Design review: a minibinder against a DUF3800 domain-containing protein

The target, a DUF3800 domain-containing protein from Micrococcales: MATMLLFYIDESGHHRMAPDPHDATRLAADTTDWFVLSAVGIRDVERRALAEELDRIKREHLGARPDRPWNETELKGRRLAITRRRLEGARADAEADYAAIRDAEAIDAVEAEIVGVFARFQPTVFTVAVDKRRLFAERPGEPALGWAYAFLYRRIALELERDHPGEGGILVADQQTEHEKAFRDHELTRIRDELARNGRLRADYRLLLDRPLWIDSSLSTWDREIIQLADLVAFTTHEGVDRGFASDGARGLWPSIRACLDRDEHGSPDGEGLVIFPKPAEWPATA

The starting design, a 65-residue minibinder: MSETFKNALEIFFEAVKQKAERYKKKIKDSSDSPEEIKKVIEAAIEDVEDFFEQFKRFFERIQKR

Predicted starting complex, target first:
């Protein structure tokens, strides 16, 4: 049975690459060190079941109800991390944490449910981490956002052709004005051309929708639910590259995410499902 | 038609429904300002035209395989 592949996109950190106002050779201190853009790929026929499972987890563990604002119990990696810190005795931002989670066993249960989602649906995961300080220093003027999307599109196109020959693919993302701009200014085309000159494999984008399908998460859709899984991937990757993949922010979900990363013929996700740009001299320990 | 083409059409029509709801909400949320309403309408037209062209090219490529 022919299907359509859907790649749900979310980010962690901010793509801003502005110089420090007091030292033009340094990246501004008021932005994050990393920008992570991640994709969770599934078949279109799995869309409803995955969205309903994520909604069930929120109803059963986070207090989600149809008569309350959707964003009140939205699944976010940052909110899980803040909640865990509160339960471990740290002072927490009460507006960011999940009030319905009252003990450590409850947060572990939510993480176990999410681990079960990865195990059941086995999405194909791509995550692109941009080291903004290295990018700024090594390639001044280059956009973190444009490079992140270019790598993501390239990795997805290569996987689509390899694993899903003749099938179409659509990237789905929450609408953001700055992300849309990255596709208007020919900058993505320039970066894509550079990647094509330097890459060993030619990516074929013909069966991918030219730009992401931009959705409005203020509307009730299955797509907004599934983007939450992409947020968990992006946040976990961000914590992993920033603080280590064994850190408290990464260790709960990273093994499940790593198991779903796209991989080369030798089983390595490095430069495949996990892209770090600029390319590191040594890949971080991710086990 | 192929099952992939049917799935693409379903996604297309669902996205059109989402865009319609988004612009309906923006119009409702606009103040009494005719200038703000005009900007929403102009943005909606441009967005919808671009969306149709994007999916038209995508459908054409899927059909050629």
């Amino acid at each position: 049975m022919a299907t359509m592949l859907l790649f749900y996109i979310d980010e962690s950190g901010h793509h801003r690459m502005a110089p420090d106002p007091h030292d033009a050779t340094r990246l501004a201190a008021d932005t994050t060190d990393w920008f992570v853009l991640s994709a969770v790929g599934i078949r279109d026929v799995e869309r409803r079941a995955l969205a309903e499972e994520l909604d069930r987890i929120k109803r059963e563990h986070l207090g989600a109800r149809p008569d309350r604002p959707w964003n009140e119990t939205e699944l976010k990696g940052r909110r899980l991390a803040i909640t865990r810190r509160r339960l471990e005795g740290a002072r927490a931002d009460a507006e960011a944490d999940y009030a319905a989670i009252r003990d450590a066993e409850a947060i572990d249960a939510v993480e176990a449910e999410i681990v079960g989602v990865f195990a059941r649906f086995q999405p194909t995961v791509f995550t692109v981490a941009v080291d903004k300080r290295r990018l700024f220093a090594e390639r001044p003027g280059e956009p973190a956002l444009g490079w992140a999307y270019a790598f993501l599109y390239r990795r997805i196109a290569l996987e689509l052709e390899r694993d899903h020959p003749g099938e179409g693919g659509i990237l789905v993302a929450d609408q953001q004005t700055e992300h849309e701009k990255a596709f208007r200014d020919h900058e993505l085309t320039r970066i894509r051309d550079e990647l094509a000159r330097n890459g060993r494999l030619r990516a074929d984008y013909r069966l991918l929708l030219d730009r992401p399908l931009w959705i409005d998460s203020s509307l009730s859709t299955w797509d907004r639910e599934i983007i939450q899984l992409a947020d968990l991937v992006a946040f976990t990757t961000h914590e992993g590259v920033d603080r280590g993949f064994a850190s408290d922010g990464a260790r709960g979900l990273w093994p499940s995410i790593r198991a779903c990363l796209d991989r080369d013929e030798h089983g390595s996700p490095d430069g495949e499902g996990l892209v770090i740009f600029p390319k590191p001299a040594e890949w971080p320990a991710t086990a | 038609m192929s099952e992939t083409f049917k799935n693409a059409l379903e996604i297309f029509f669902e996205a059109v429904k989402q865009k319609a709801e988004r612009y309906k909400k923006k119009i409702k949320d606009s103040s009494d300002s005719p200038e703000e309403i005009k900007k929403v309408i102009e943005a909606a037209i441009e967005d919808v035209e671009d969306f149709f062209e994007q999916f038209k090219r995508f459908f054409e490529r899927i059909q050629k395989r």

The site centres on hydrophobic strand residues of the target, M4, L6, I170 and L213, beside a loop running through L207, L208 and L209. Charged target residues border it, including D44, R47, R206, D210, R211 and D223. The binder lays two helices across this surface. The first brings A8, I11 and A15 to the strands, and the second brings F51, Q54, F55 and F58 to the strands and loop.

Every structure and every change in binding described here is a computed prediction, not a measurement. Each variant is compared with the parent sequence, the best design up to that point.

Variant 1. Here is how F58->K fares: it is predicted to bind far worse. In the parent, binder F58 reaches from the second helix into a patch formed by target M4, G168, I170, L207, L208 and L209. With lysine, the complex cannot be modelled with confidence, so there are no new contacts to interpret. The likely cause is that a charge is costly to bury among these nonpolar groups. F58 stays.

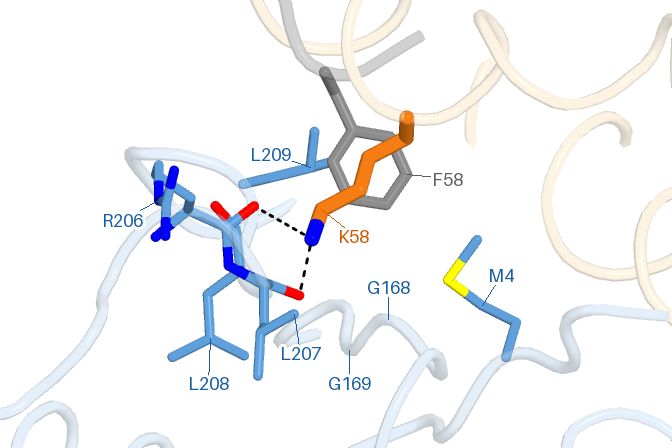
F58->K beside target M4, G168 and L207 to L209, with the old side chain gray, the new one orange and target residues blue. Throughout, dashed lines are the polar contacts of just the one model drawn; some don't hold up in repeat predictions, and the text doesn't count them.

Variant 2. D50->Q/R61->A is evaluated next, and the result is predicted to bind about as tightly as the parent. Binder D50 gives up its salt bridge with target R211. Binder R61 loses a salt bridge with target D210 and hydrogen bonds to the backbone of R206 and L208, leaving an alanine that only grazes the loop. These polar contacts appear dispensable, perhaps because water competes well for them. The parent is unchanged.

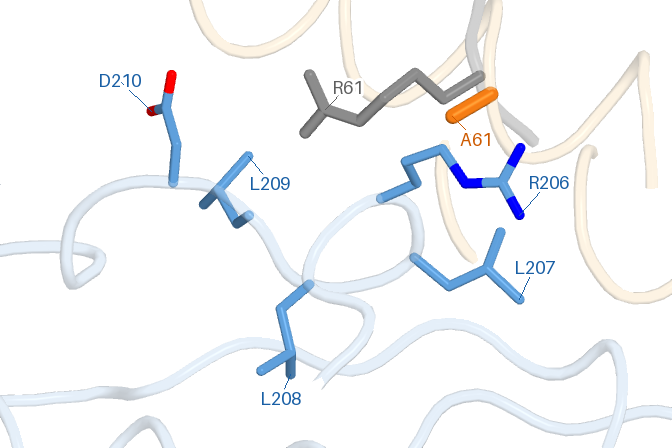
R61->A beside the target loop from R206 to D210.

Variant 3. Status of R65->L: predicted affinity is about unchanged. The binder's last residue rests against target G166 and L207 as either arginine or leucine. The nonpolar stem of arginine seems to supply what leucine offers here, and R65 stays.

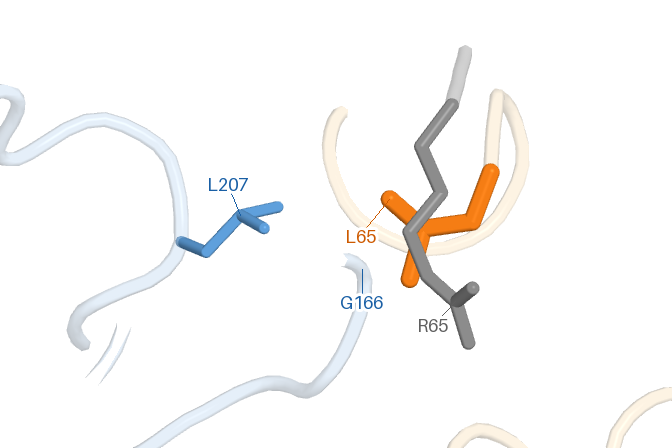
R65->L beside target G166 and L207.

Variant 4. With F55->A, the design is predicted to bind about the same. Binder F55 lies against target I170, L209 and L213, whereas alanine makes no lasting contact. However, binder F12 now meets target I170 and L209, which may compensate for the missing ring. Binder D47 also gains a salt bridge with target R184, while binder R65 leaves target L207. The replacement is not kept.

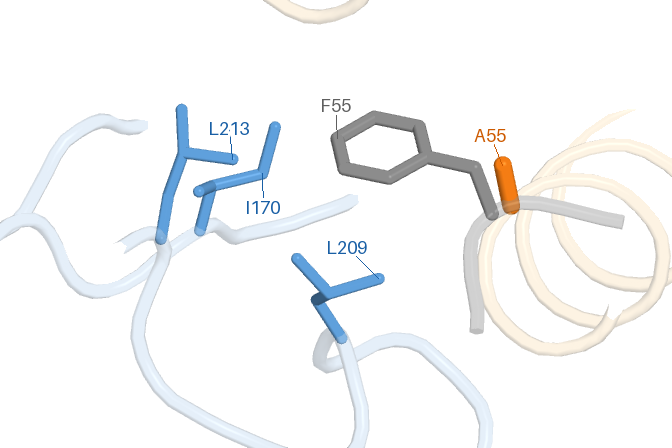
F55->A beside target I170, L209 and L213.

Variant 5. N7->S/D50->E/F58->L/R61->E gives a binder predicted to be about as tight as the parent. Binder L58 retains most of the phenylalanine's hydrophobic partners, E50 keeps the salt bridge with target R211, and S7 hydrogen bonds to the backbone of target D44. Binder E61 pairs with target R206, where the arginine paired with D210, so this loop offers a partner for either charge. The pose shifts: binder I11 gains target R47, V172 and D223, while binder E14 loses its salt bridge with R47. Gains and losses may cancel, and the parent stands.

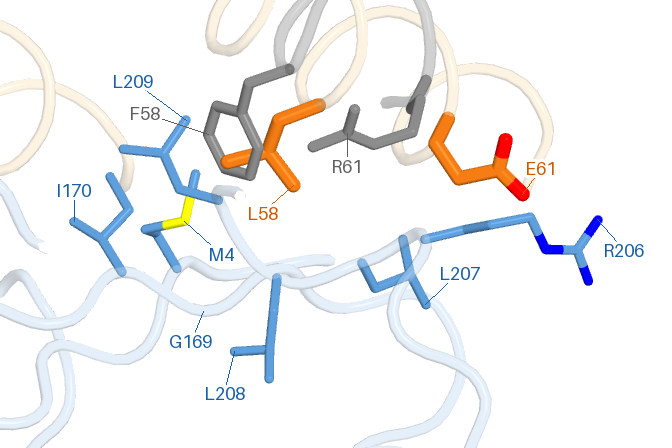
F58->L/R61->E beside target M4, I170 and R206 to L209.

Variant 6. Status of F55->Y: affinity is predicted to stay near the parent's. The binder's tyrosine still covers target I170 and L209 but loses L213, and its hydroxyl finds no hydrogen bond on the target. Elsewhere, binder R65 forms a salt bridge with target D204. Together with the alanine result, this suggests that position 55 is tolerant despite its hydrophobic surroundings. F55 stays.

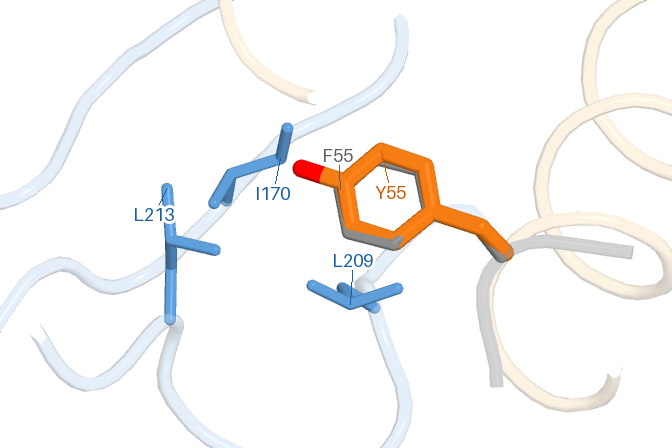
F55->Y beside target I170, L209 and L213.

Variant 7. For I62->L, the prediction is about the same binding. Binder I62 only brushes target L207, and leucine makes equally marginal contact with target M4 and G168. Neither isomer appears to reach far enough into the site to matter, and I62 stays.

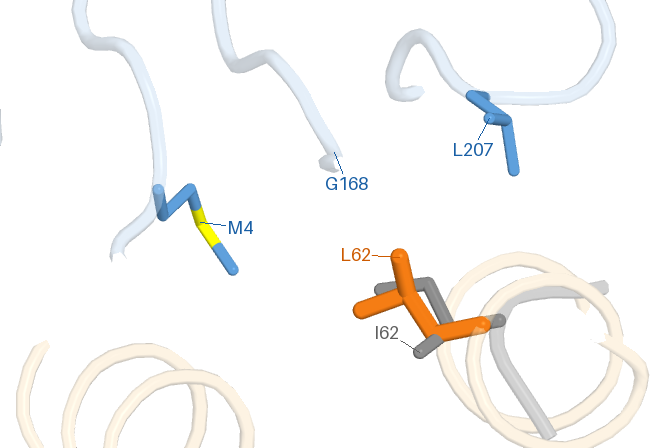
I62->L beside target M4, G168 and L207.

Variant 8. D50->E/F58->L is expected to bind about as tightly as the parent. Binder L58 again fits against target M4, I170 and L207 to L209, while E50 this time finds no stable partner. In a shifted pose, binder N7 adds hydrogen bonds to target D44 and R47, and binder T4 and Q54 lose theirs to the target backbone. Position 58 seems to need hydrophobic bulk, though not necessarily a ring. Neither replacement is kept.

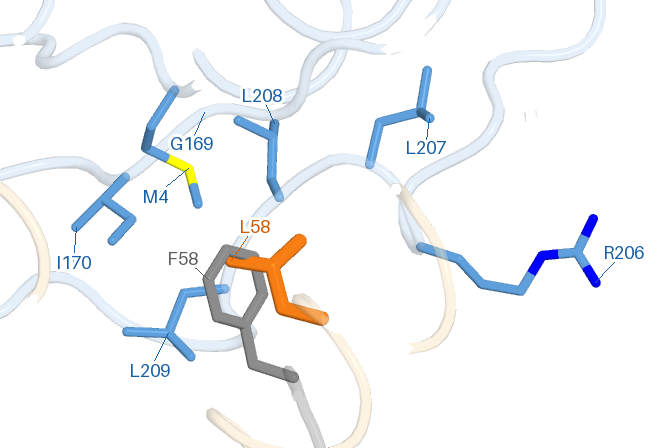
F58->L beside target M4, I170 and L207 to L209.

Variant 9. Status of A15->Y: predicted affinity improves over the parent. Binder A15, in the first helix, touches only target L213. Tyrosine keeps that contact, extends to target I215 and hydrogen bonds to D223. Its chemistry plausibly suits this boundary, with the ring covering nonpolar strand residues and the hydroxyl meeting a carboxylate. As the sole replacement it earns the credit, and this variant becomes the parent sequence.

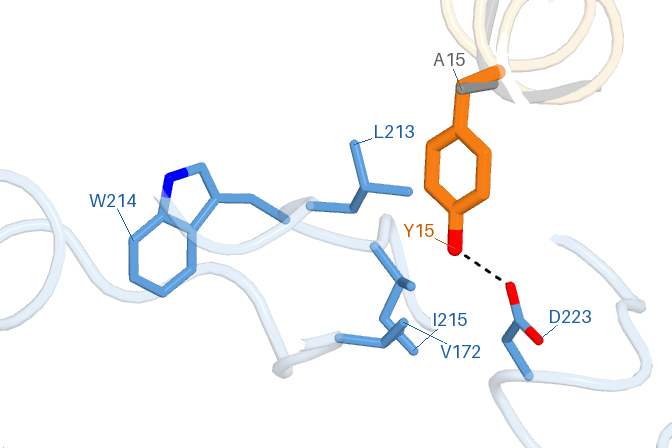
A15->Y beside target L213, I215 and D223.

Variant 10. Here is how T4->V/I11->L fares: it is predicted to bind about the same. Binder V4 exchanges the threonine's hydrogen bond to the backbone of target T3 for packing against A2 and T3. Binder L11 meets target L213, where isoleucine met L6 and I170. The changes appear to trade one set of contacts for a comparable one, and neither is carried forward.

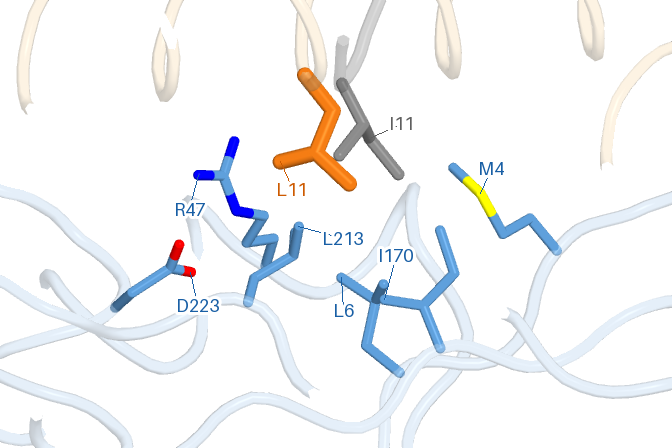
I11->L beside target M4, L6, I170 and L213.

Variant 11. E3->Q/Q18->R/R22->E/Q54->N yields a binder predicted to be looser than the parent. Binder R18 leaves the glutamine's partners, target L219 and T221, for a salt bridge with E180 and contacts with Q175 and W214 to D216. The pose shifts, and binder Y15 loses target L213 and I215 while I11 loses I170. The shorter binder N54 no longer hydrogen bonds to target R211, and Q3 and E22 contribute little contact. The new polar network may come at the expense of hydrophobic packing, though no one replacement can be blamed. The variant is dropped.

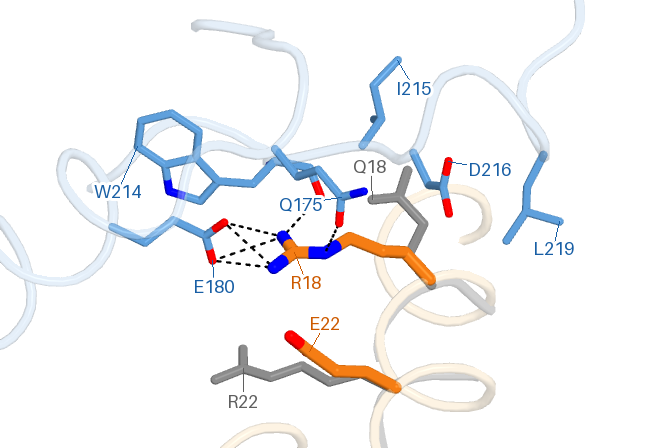
Q18->R/R22->E beside target Q175, E180, W214 to D216 and L219, with the old binder laid onto the new pose.

Variant 12. Status of T4->I/R22->A/Q54->F/F58->D: predicted affinity falls far below the parent's. Binder D58 scarcely reaches the hydrophobic patch, and in a shifted pose F54 takes over much of it, including target M4, I170, L208 and L209. Binder I4 lies against target M1 and T3, and A22 has no lasting contact. Binder K26 and E46 gain salt bridges, but I11, Y15 and Q18 all lose packing. Given the lysine result, the charge at 58 is the leading suspect, although it is not isolated here. The parent stands.

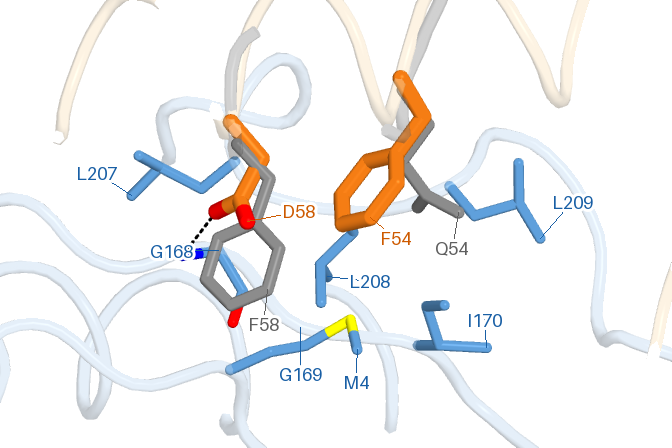
Q54->F/F58->D beside target M4, I170 and L207 to L209, with the old binder laid onto the new pose.

Variant 13. With T4->V/R22->H/Q54->S/F58->L, the design is predicted to bind better. Binder R22 only skims target D216, whereas H22 packs against it and forms a hydrogen bond. Binder S54 keeps target L209 and moves its hydrogen bonding from R211 to D210, L58 stays in the hydrophobic patch, and V4 rests on target A2. Binder Q18 and K25 also gain hydrogen bonds to target D223 and S218, though some packing along the first helix is lost. T4->V and F58->L appeared earlier in neutral variants, which hints at H22 or S54, but only the combination is shown to help. It becomes the parent sequence.

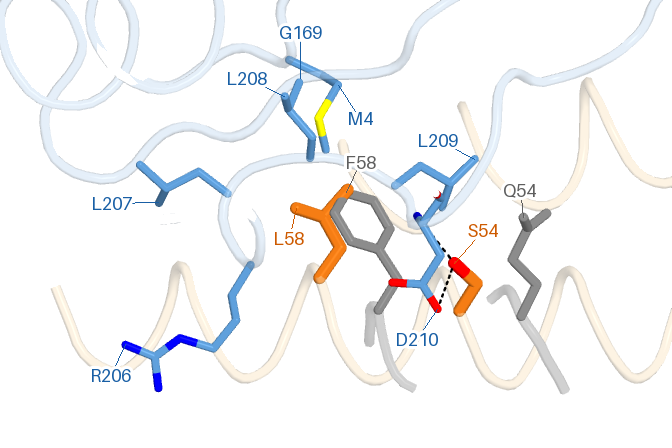
F58->L/Q54->S beside target M4 and L207 to D210.

Variant 14. V4->E/I62->M is evaluated next, and its predicted binding is looser than the parent's. Binder E4 still meets target A2, while M62 exchanges the isoleucine's packing on target E167 for glancing contact with M4, G168 and L207. A charge near the target's nonpolar N-terminal residues could be unfavorable, but these small contact changes do not clearly explain the loss. V4 and I62 stay.

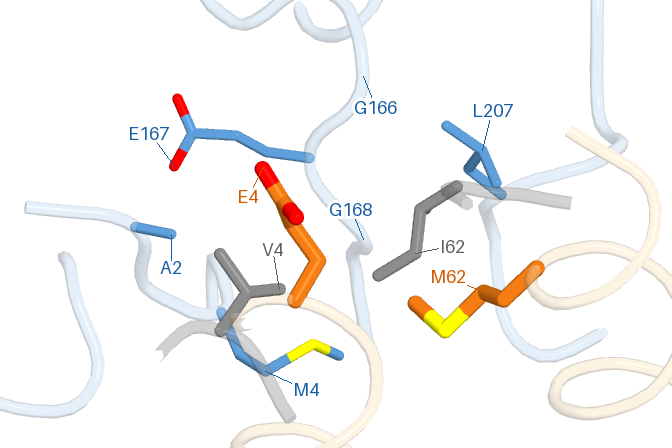
V4->E/I62->M beside target A2, M4, E167, G168 and L207.

Variant 15. Status of E14->D/Q18->M/E21->K/R57->H: predicted affinity is lower than the parent's. Binder D14 keeps the salt bridge with target R47, and K21 packs against target L219. Binder M18 gains target I215, D216 and L219 but cannot replace the glutamine's hydrogen bond to D223, and H57 loses the salt bridge with target D210. Binder Y15 and K25 also lose their hydrogen bonds to target D223 and S218. Stripping D223 of both partners is a plausible cause, though the replacements cannot be separated. None is kept.

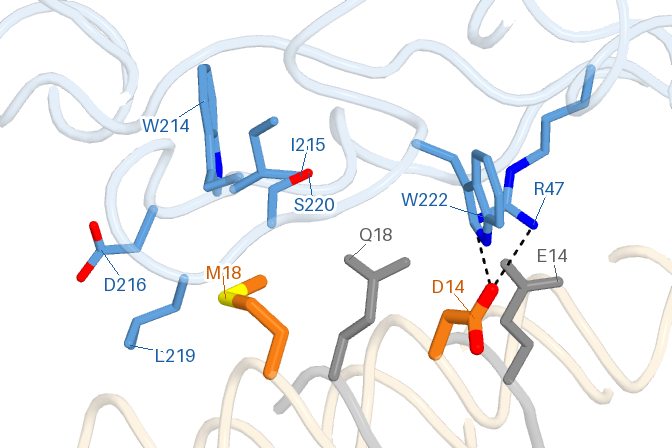
Q18->M/E14->D beside target R47, I215, D216 and L219.

Variant 16. Here is how I11->L/R61->N fares: it is predicted to bind better. Binder L11 keeps target M4 and exchanges D44 for I170, a more suitable neighbor for a hydrophobic side chain. In this parent, binder R61 forms a salt bridge with target D204 but sits close to the like-charged R206. Neutral N61 gives up both and hydrogen bonds to the R206 backbone, although binder R65 now approaches that arginine. Either replacement may contribute, and I11->L was part of a neutral variant on an earlier parent. Both are kept.

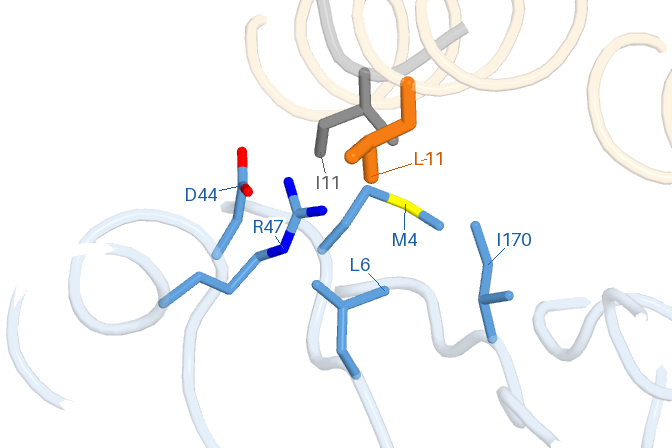
I11->L beside target M4, L6, D44 and I170.

The best design is variant 16, which carries T4->V/I11->L/A15->Y/R22->H/Q54->S/F58->L/R61->N. It has a confidently modelled interface and is predicted to bind far better than the starting design.

Its sequence: MSEVFKNALELFFEYVKQKAEHYKKKIKDSSDSPEEIKKVIEAAIEDVEDFFESFKRLFENIQKR

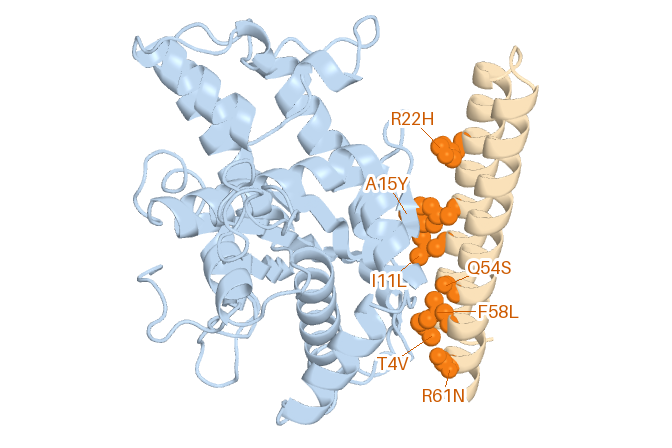
The whole final complex, with the target pale blue, the binder pale orange and side chains that differ from the start as orange spheres.

The predictions favor a hydrophobic centre with well-matched polar residues around it. Binder position 58 suits leucine or phenylalanine against target L207 and L209, and position 11 suits leucine or isoleucine near target M4 and I170. Tyrosine at binder position 15, spanning target L213 and D223, is the one gain traced to a single replacement. With less certainty, the predictions favor binder Q18 for target D223, H22 for D216, S54 for D210, N61 for the R206 backbone and V4 against A2. Binder positions 50, 55 and 65 tolerate the replacements tried.

The main thing to avoid is a charge at binder position 58, where both signs appear in designs predicted to bind far worse. The predictions also caution against combinations that pull binder Y15 away from its partners, since new salt bridges elsewhere do not rescue those variants.